# Exploring a minibinder against Naegleria profilin

The surface this binder covers lies across the two ends of Naegleria profilin, an actin-binding protein. A helix near the N-terminus, the short loop leading into it and the C-terminal helix together present aromatic and aliphatic side chains, with polar and charged groups alongside.

The target sequence is: MATLPWTQWVQGALLAPSAASGVEAVLLIGKDGAMWGLAGNWNVSPTEAQSLAALLKGWTEQSAPISPTFAGSKFMGIRCDGTEFVCNGPNKTAAVGVVCPKTVVVAMGKLEQARTISAAIGKAVSAVNEYL

The starting design is a 75-residue minibinder: SLRSQFSAVLRVVGRLQRRINRAEDRLEEVEGVDEREARRLRRRIRRLRRRLRRYFKIFMRLGDEVEAREAAAAQ

Modelled complex:
């Protein structure tokens, strides 16, 4: 399900400039739960991707924070606003997700860098927003 | 080669993305302050986005072709 062009795109847009961004791993899924891209040695399963899509169905700024599982580890939701969510993972990690019209971009890294990770996602999404 | 063409287009896409990002950062700095420069930047961003759309289509097509050919070769 993950494809070469989408995986290469997330590597280039989010991992390659990672020294400034703090992004250590990236997941790109369609809103139907299909994996479009996965990078950074992050073993997110198709089942986990489908579960994330299910958690985000009908999700709004009034919804409860979500707690998805990525690569076998549960990330505990701490905030959401209907477009972005932030979750705490084990060993002081965070997953930051941005909901686009057709997709969801999730980047993982250190919790202390969550704001930098969020900004990196925003820049990447903005450049190709009509495809996401 | 097909893989070489894919890599070349990926580099072009990356350059265009970085140019758009820099222009958008500059626009944010000058909007409401220097409107002549802001208008120039908006035009430049539109042109860059049109080019990115063209190359991104090629990038996606070449990537799919590389993937299909490599999957077939693995059989």

The binder's first helix sets F6 and L10 against the target's N-terminal helix, hydrogen bonds to target W9 through Q17, and pairs D25 with target K123 in a salt bridge. On its second helix, R49, L52 and R53 meet the target's C-terminal helix, F56 spans both target helices, and F59, M60, V66 and E67 follow the N-terminal stretch.

Every structure and outcome here is a computer prediction rather than a measurement. Each variant is built from the best design so far and compared with it, and only improvements are carried forward.

## F6Y

Would F6Y be worth keeping? No, predicted binding falls sharply. Binder F6 rests against target L4, P5 and Q8, and with tyrosine there the binder has no reliable placement. The added hydroxyl may be hard to accommodate against this largely nonpolar patch.

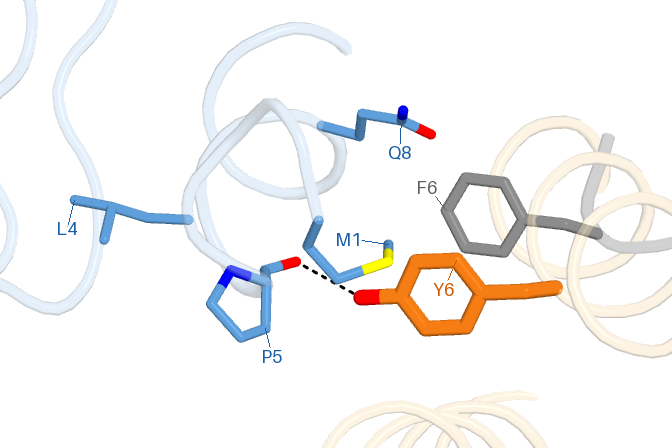
Binder F6Y, with the old side chain in gray, the new one in orange, and target M1, L4, P5 and Q8 in blue. Only one of the repeated predictions is pictured each time, with dashes for its possible hydrogen bonds; the text follows the consensus of the predictions, so the two can differ.

## F56V and F59L

Do F56V and F59L strengthen or weaken the complex? They weaken it greatly in the prediction. Binder F56 lies against target W6, W9, V128 and Y131, while binder F59 covers target P5 and W9. No dependable binding mode emerges with the smaller side chains, which probably cannot fill the space the rings leave.

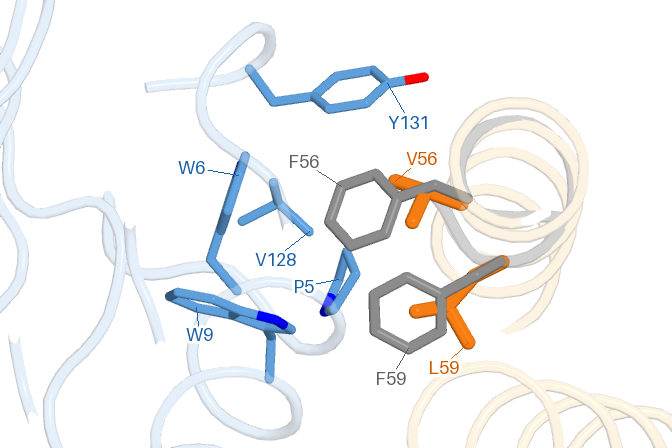
F56V and F59L laid onto the earlier design's pose, near target P5, W6, W9, V128 and Y131.

## Q17H and R49K

Is the pair Q17H and R49K neutral for binding? No, it is predicted to help. Histidine keeps glutamine's hydrogen bond to target W9 and trades contact with target A127 for packing against W9 and A13. Lysine still hydrogen bonds to target S126 and now touches A127. Arginine's bond to the S126 backbone passes to binder R53, and binder L52 reaches target V128.

A closer fit across both target helices may explain the gain, though neither substitution can be credited alone. Both are carried forward.

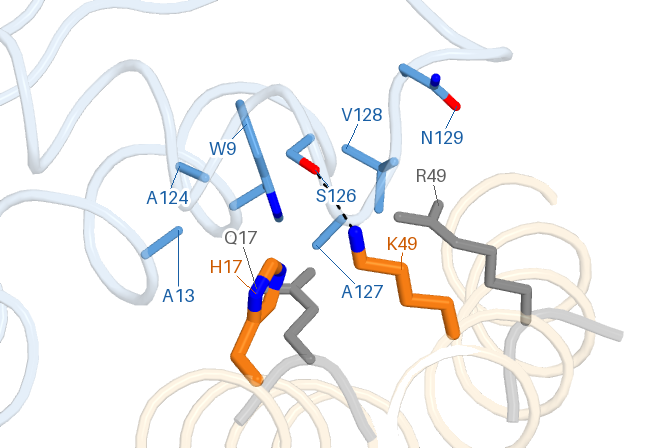
Q17H and R49K among target residues including W9, A13, S126 and A127.

## F59Y and E67G

If F59Y and E67G were adopted, would they earn their place? No, computed binding drops steeply. Binder F59 contacts target P5 and W9, while binder E67 lies along target T3 and L4 and hydrogen bonds to the L4 backbone. The variant cannot be placed with confidence. A buried hydroxyl could be responsible, as could glycine's missing side chain and tendency to loosen helices.

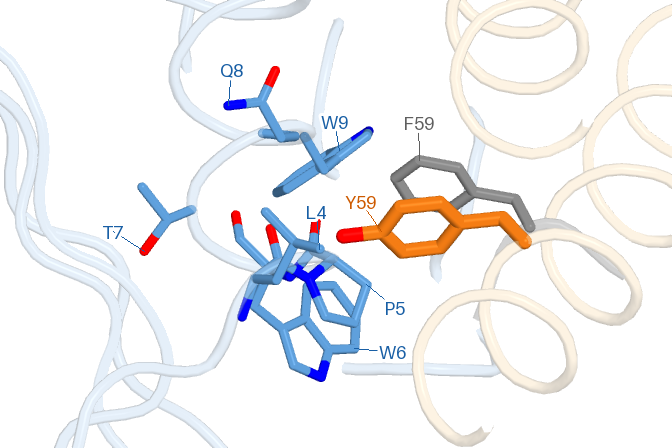
F59Y laid onto the earlier design's pose, beside target L4 through W9.

## R3E

Does R3E make the complex stronger or weaker? Weaker, according to the prediction. Binder R3, early in the first helix, only grazes target L4, and glutamate makes no consistent contact. Elsewhere, binder L10 and H17 gain contacts, but F6 loses target Q8 and K49 loses target S126 and A127. Reversing a peripheral charge seems to alter how the binder sits.

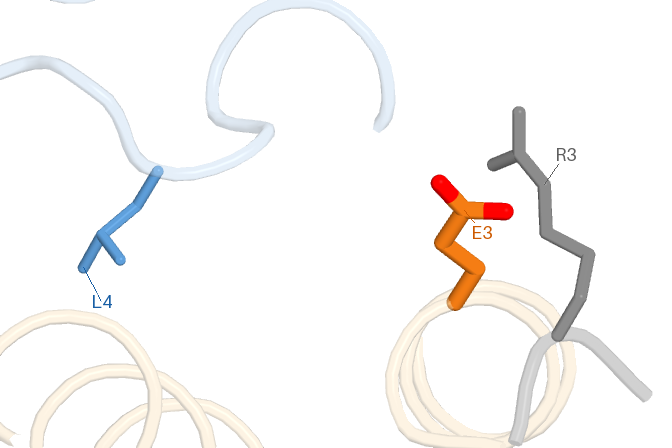
R3E beside target L4.

## K57L

Is K57L a neutral substitution? No, it is predicted to be detrimental. Binder K57, on the second helix, just brushes target Y131, whereas leucine packs against it. That extra contact does not explain the decline.

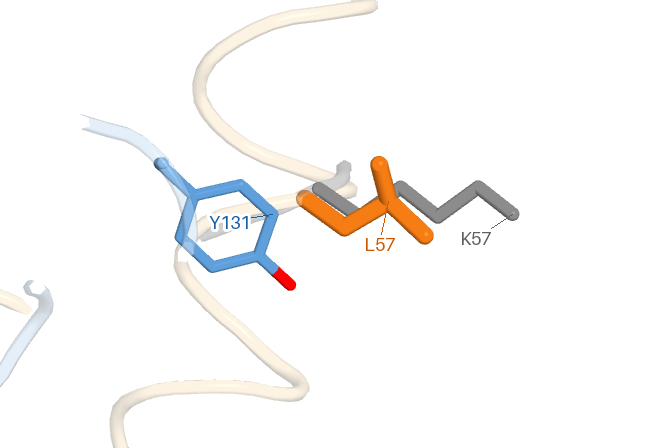
K57L beside target Y131.

## F59W

Would binding benefit from F59W? No, it is expected to suffer badly. Phenylalanine fits against target P5 and W9, but tryptophan leaves the binder without a credible position. Its larger double ring may simply not fit.

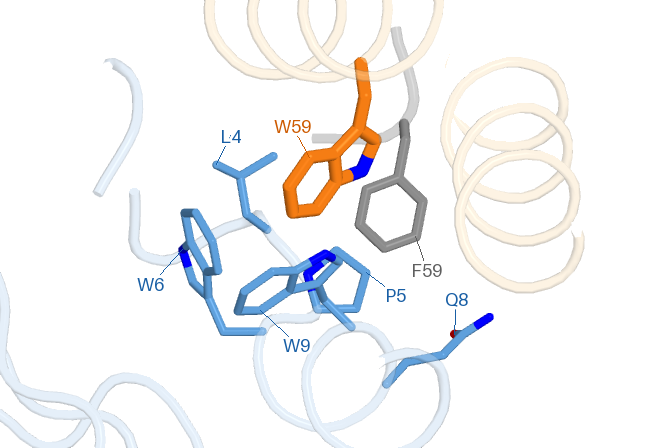
F59W near target L4, P5, W6, Q8 and W9.

## M60L

Does M60L strengthen or weaken the complex? It strengthens the modelled complex. Leucine retains methionine's contacts with target P5 and W6 and adds target Y131, against which binder K57 now also settles. The branched, less flexible side chain plausibly fits better where the two target helices meet. M60L joins Q17H and R49K in the best design so far.

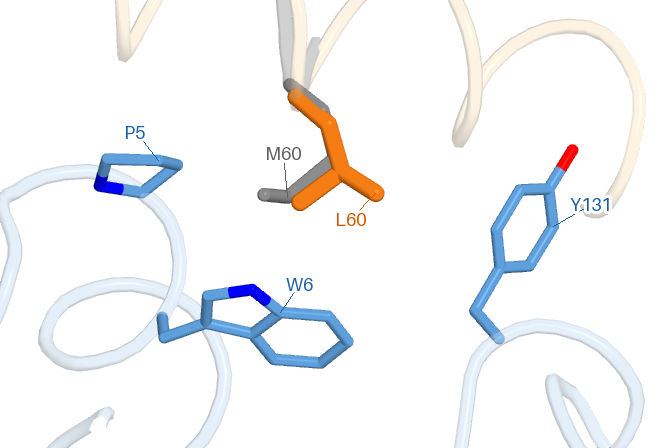
M60L with target P5, W6 and Y131.

## R53A and F56Y

Do R53A and F56Y leave binding unchanged? No, the predicted loss is large. Binder R53 hydrogen bonds to target S126, A127 and Y131 and leans on E130, while binder F56 sits among the target's aromatic rings. The variant yields no trustworthy pose. Alanine cannot supply arginine's side-chain bonds, and tyrosine brings a hydroxyl to a nonpolar site, so either could be at fault.

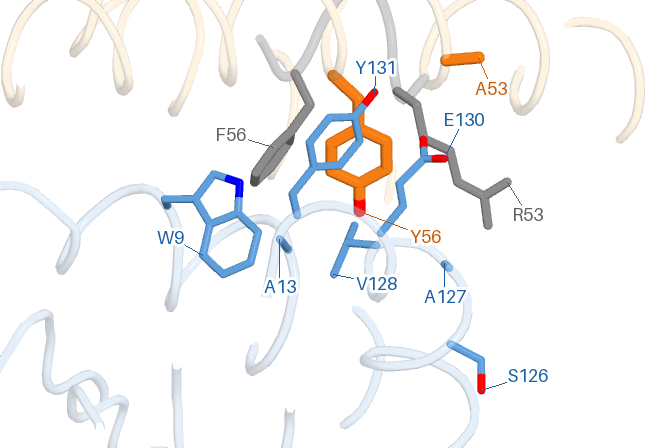
R53A and F56Y near target residues including W9, S126, V128, E130 and Y131.

## F6M and L10I

Are F6M and L10I worth adopting? No, modelled binding is far poorer. Methionine keeps target P5 but gives up L4 and Q8, and isoleucine touches target W9 where leucine touches Q8. Binder K49 also loses its bond to target S126, F59 loses target W9, and L60 loses target P5. These first-helix positions may therefore help seat the second helix too.

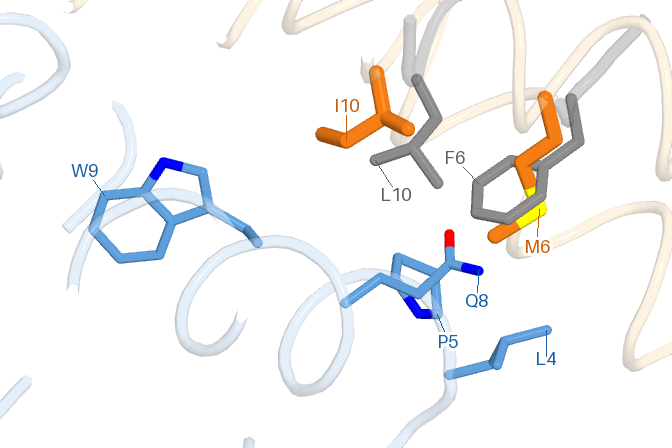
F6M and L10I with target L4, P5, Q8 and W9.

## K57P

Does K57P tighten or loosen the complex? Neither, as predicted binding stays about the same. Lysine's packing against target Y131 dwindles to a glancing touch, suggesting that this contact matters little. Proline usually disrupts helices, and the contacts do not reveal why it is tolerated here. The best design so far keeps K57.

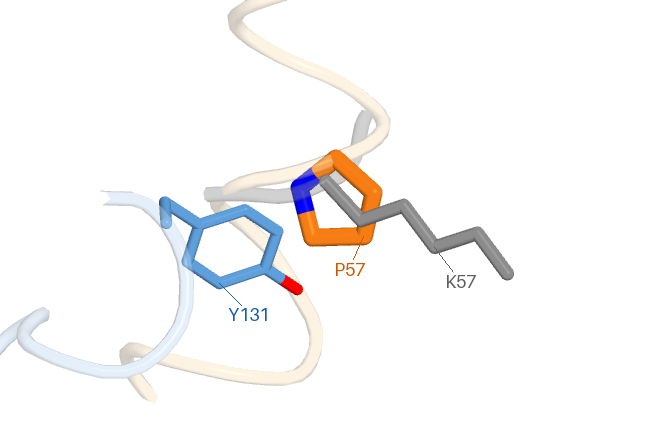
K57P beside target Y131.

## N21Q and E67L

Are N21Q and E67L neutral together? No, they are computed to be very harmful. Binder position 21 swaps a faint contact with target K123 for faint ones with A13, S18 and A19. Leucine at 67 still lies against target T3 and L4 but loses the hydrogen bond to the L4 backbone, and binder K57 leaves target Y131. The lost bond is a plausible cause, although N21Q cannot be ruled out.

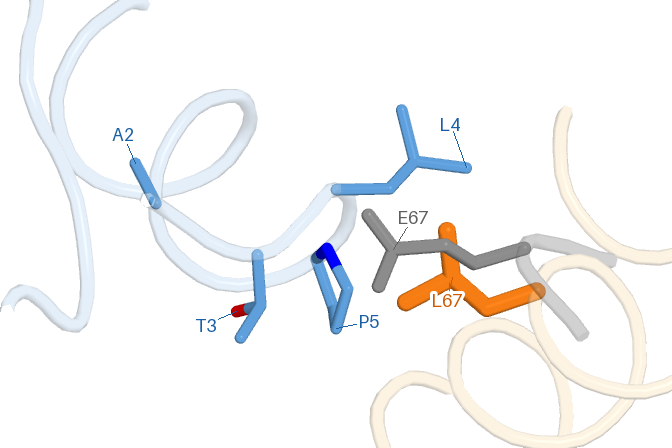
E67L alongside target A2, T3, L4 and P5.

## L10Q

Would L10Q be worth keeping? Not especially, since predicted binding barely changes. Glutamine preserves leucine's contact with target Q8 and adds a hydrogen bond to it. That bond may only repay the cost of taking both polar groups away from water. L10 stays.

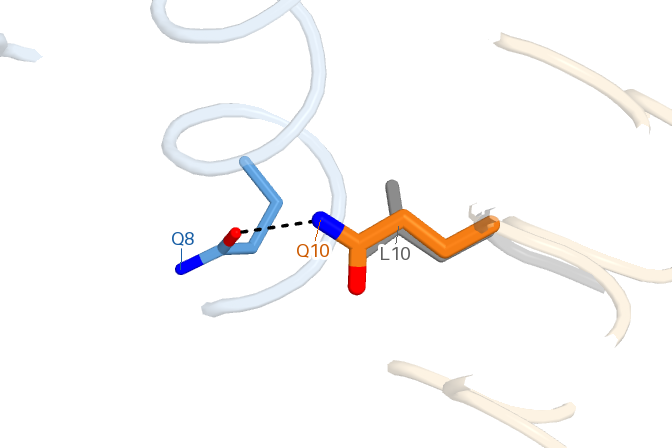
L10Q beside target Q8.

## E24K and F56V

Do E24K and F56V strengthen or weaken the complex? They weaken it severely in the prediction. Binder E24, on the first helix, hardly reaches target K123, whereas F56 engages both target helices. As with the earlier pair containing F56V, no reliable pose emerges. Losing the ring is the likelier cause, though a lysine near target K123 could add repulsion.

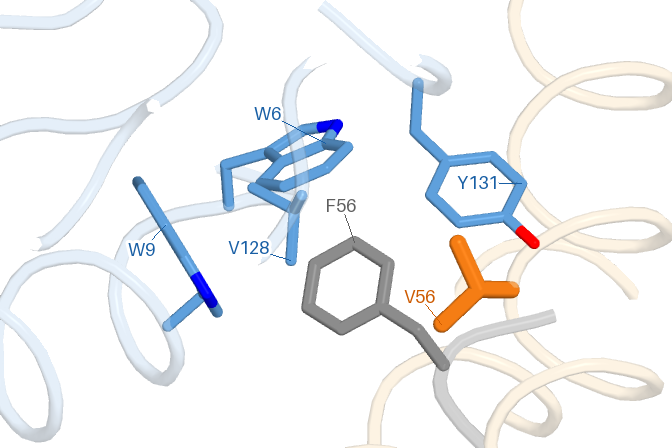
F56V with target W6, W9, V128 and Y131.

## E24D

Is E24D neutral for binding? Yes, the prediction is essentially unchanged. Both acids only skim target K123, so shortening the side chain while keeping its charge probably disturbs little. E24 is retained.

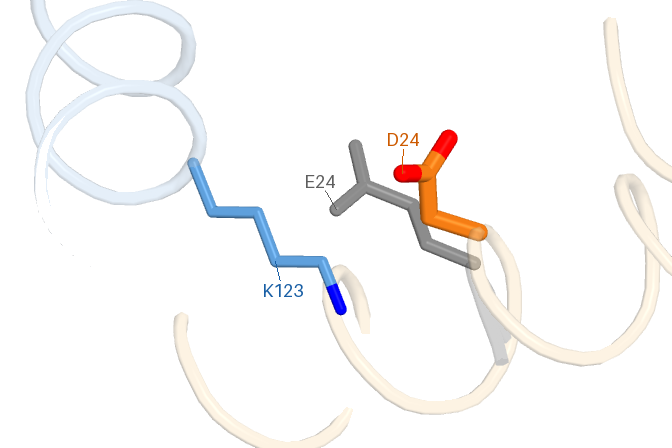
E24D beside target K123.

## K57R and L60K

Would adopting K57R and L60K pay off? No, computed binding declines. Arginine at 57 makes only slight contact with target Y131, and lysine at 60 keeps target W6 and Y131 but loses P5. Although binder H17, F59 and E67 gain contacts, F6 loses target L4 and Q8, and K49 loses its bond to target S126. A charge at the nonpolar position 60 may unsettle the fit, but its effect is not isolated.

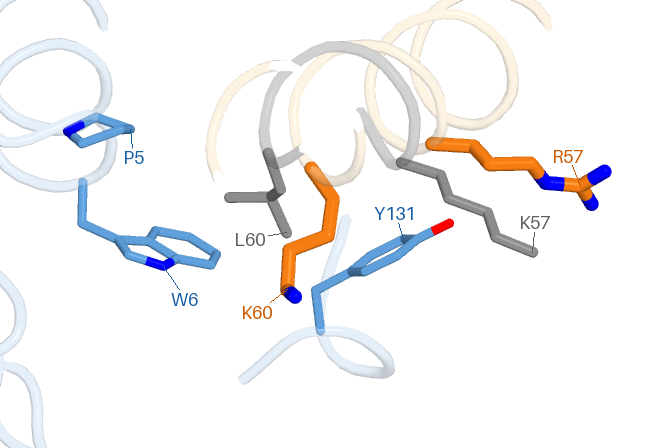
K57R and L60K with target P5, W6 and Y131.

## K57P and F59I

Do K57P and F59I leave the complex stronger or weaker? It is predicted to be weaker. Proline maintains contact with target Y131, while isoleucine touches target W6 in place of P5 and W9. The binder shifts, with its R3 and L10 reaching target P5, its F6 moving from target L4 to W6, and both F6 and L10 losing target Q8. Since K57P alone is about neutral, F59I is the likelier cause.

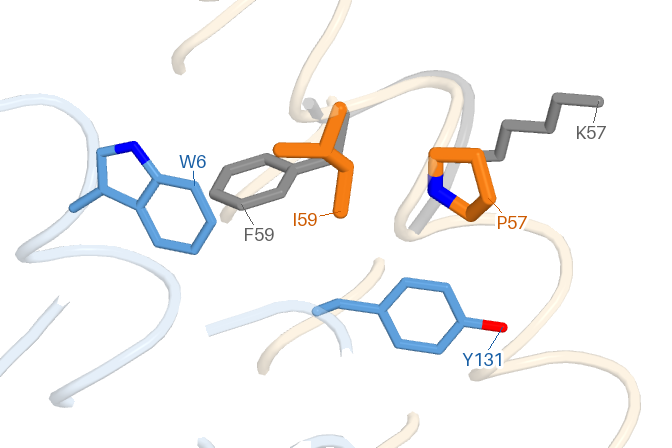
K57P and F59I near target W6 and Y131, with the old binder laid onto the new pose.

## The final design: Q17H, R49K and M60L

The best design overall carries Q17H, R49K and M60L. It is predicted to bind far better than the starting design, and its interface is modelled with confidence.

Its sequence is: SLRSQFSAVLRVVGRLHRRINRAEDRLEEVEGVDEREARRLRRRIRRLKRRLRRYFKIFLRLGDEVEAREAAAAQ

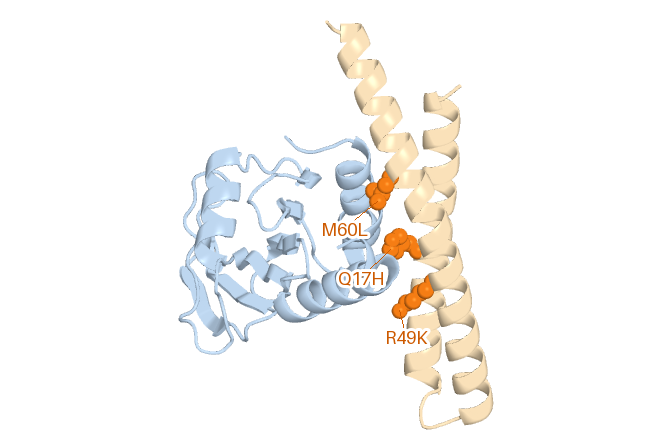
The final complex, with the target in pale blue, the binder in pale orange, and the side chains changed by Q17H, R49K and M60L as orange spheres.

## What this target wants from a binder

The predictions favor a closely fitted nonpolar core. Binder F56 bridges target W6, W9, V128 and Y131, binder F59 covers target P5 and W9, and binder F6 meets target L4, P5 and Q8. Every variant that replaces one of these phenylalanines fares worse, although only F6Y and F59W are tested alone. Beside them, position 60 does better with leucine than methionine.

Around that core, the favored design uses polar side chains: histidine at 17 and lysine at 49, adopted together, for target W9 and S126, arginine at 53 for the target's C-terminal backbone, and glutamate at 67 for the backbone of target L4. The salt bridge from binder D25 and the packing by L52 and V66 persist, but go untested.

At the edges, L10Q, E24D and K57P are each tolerated without benefit, while R3E and K57L lower predicted binding, so an added contact is no guarantee of a gain. Above all, the predictions argue against resizing the core rings or adding hydroxyls to them. With less certainty, they also disfavor a charge at position 60 and the removal of side chains that hydrogen bond to the target's backbone.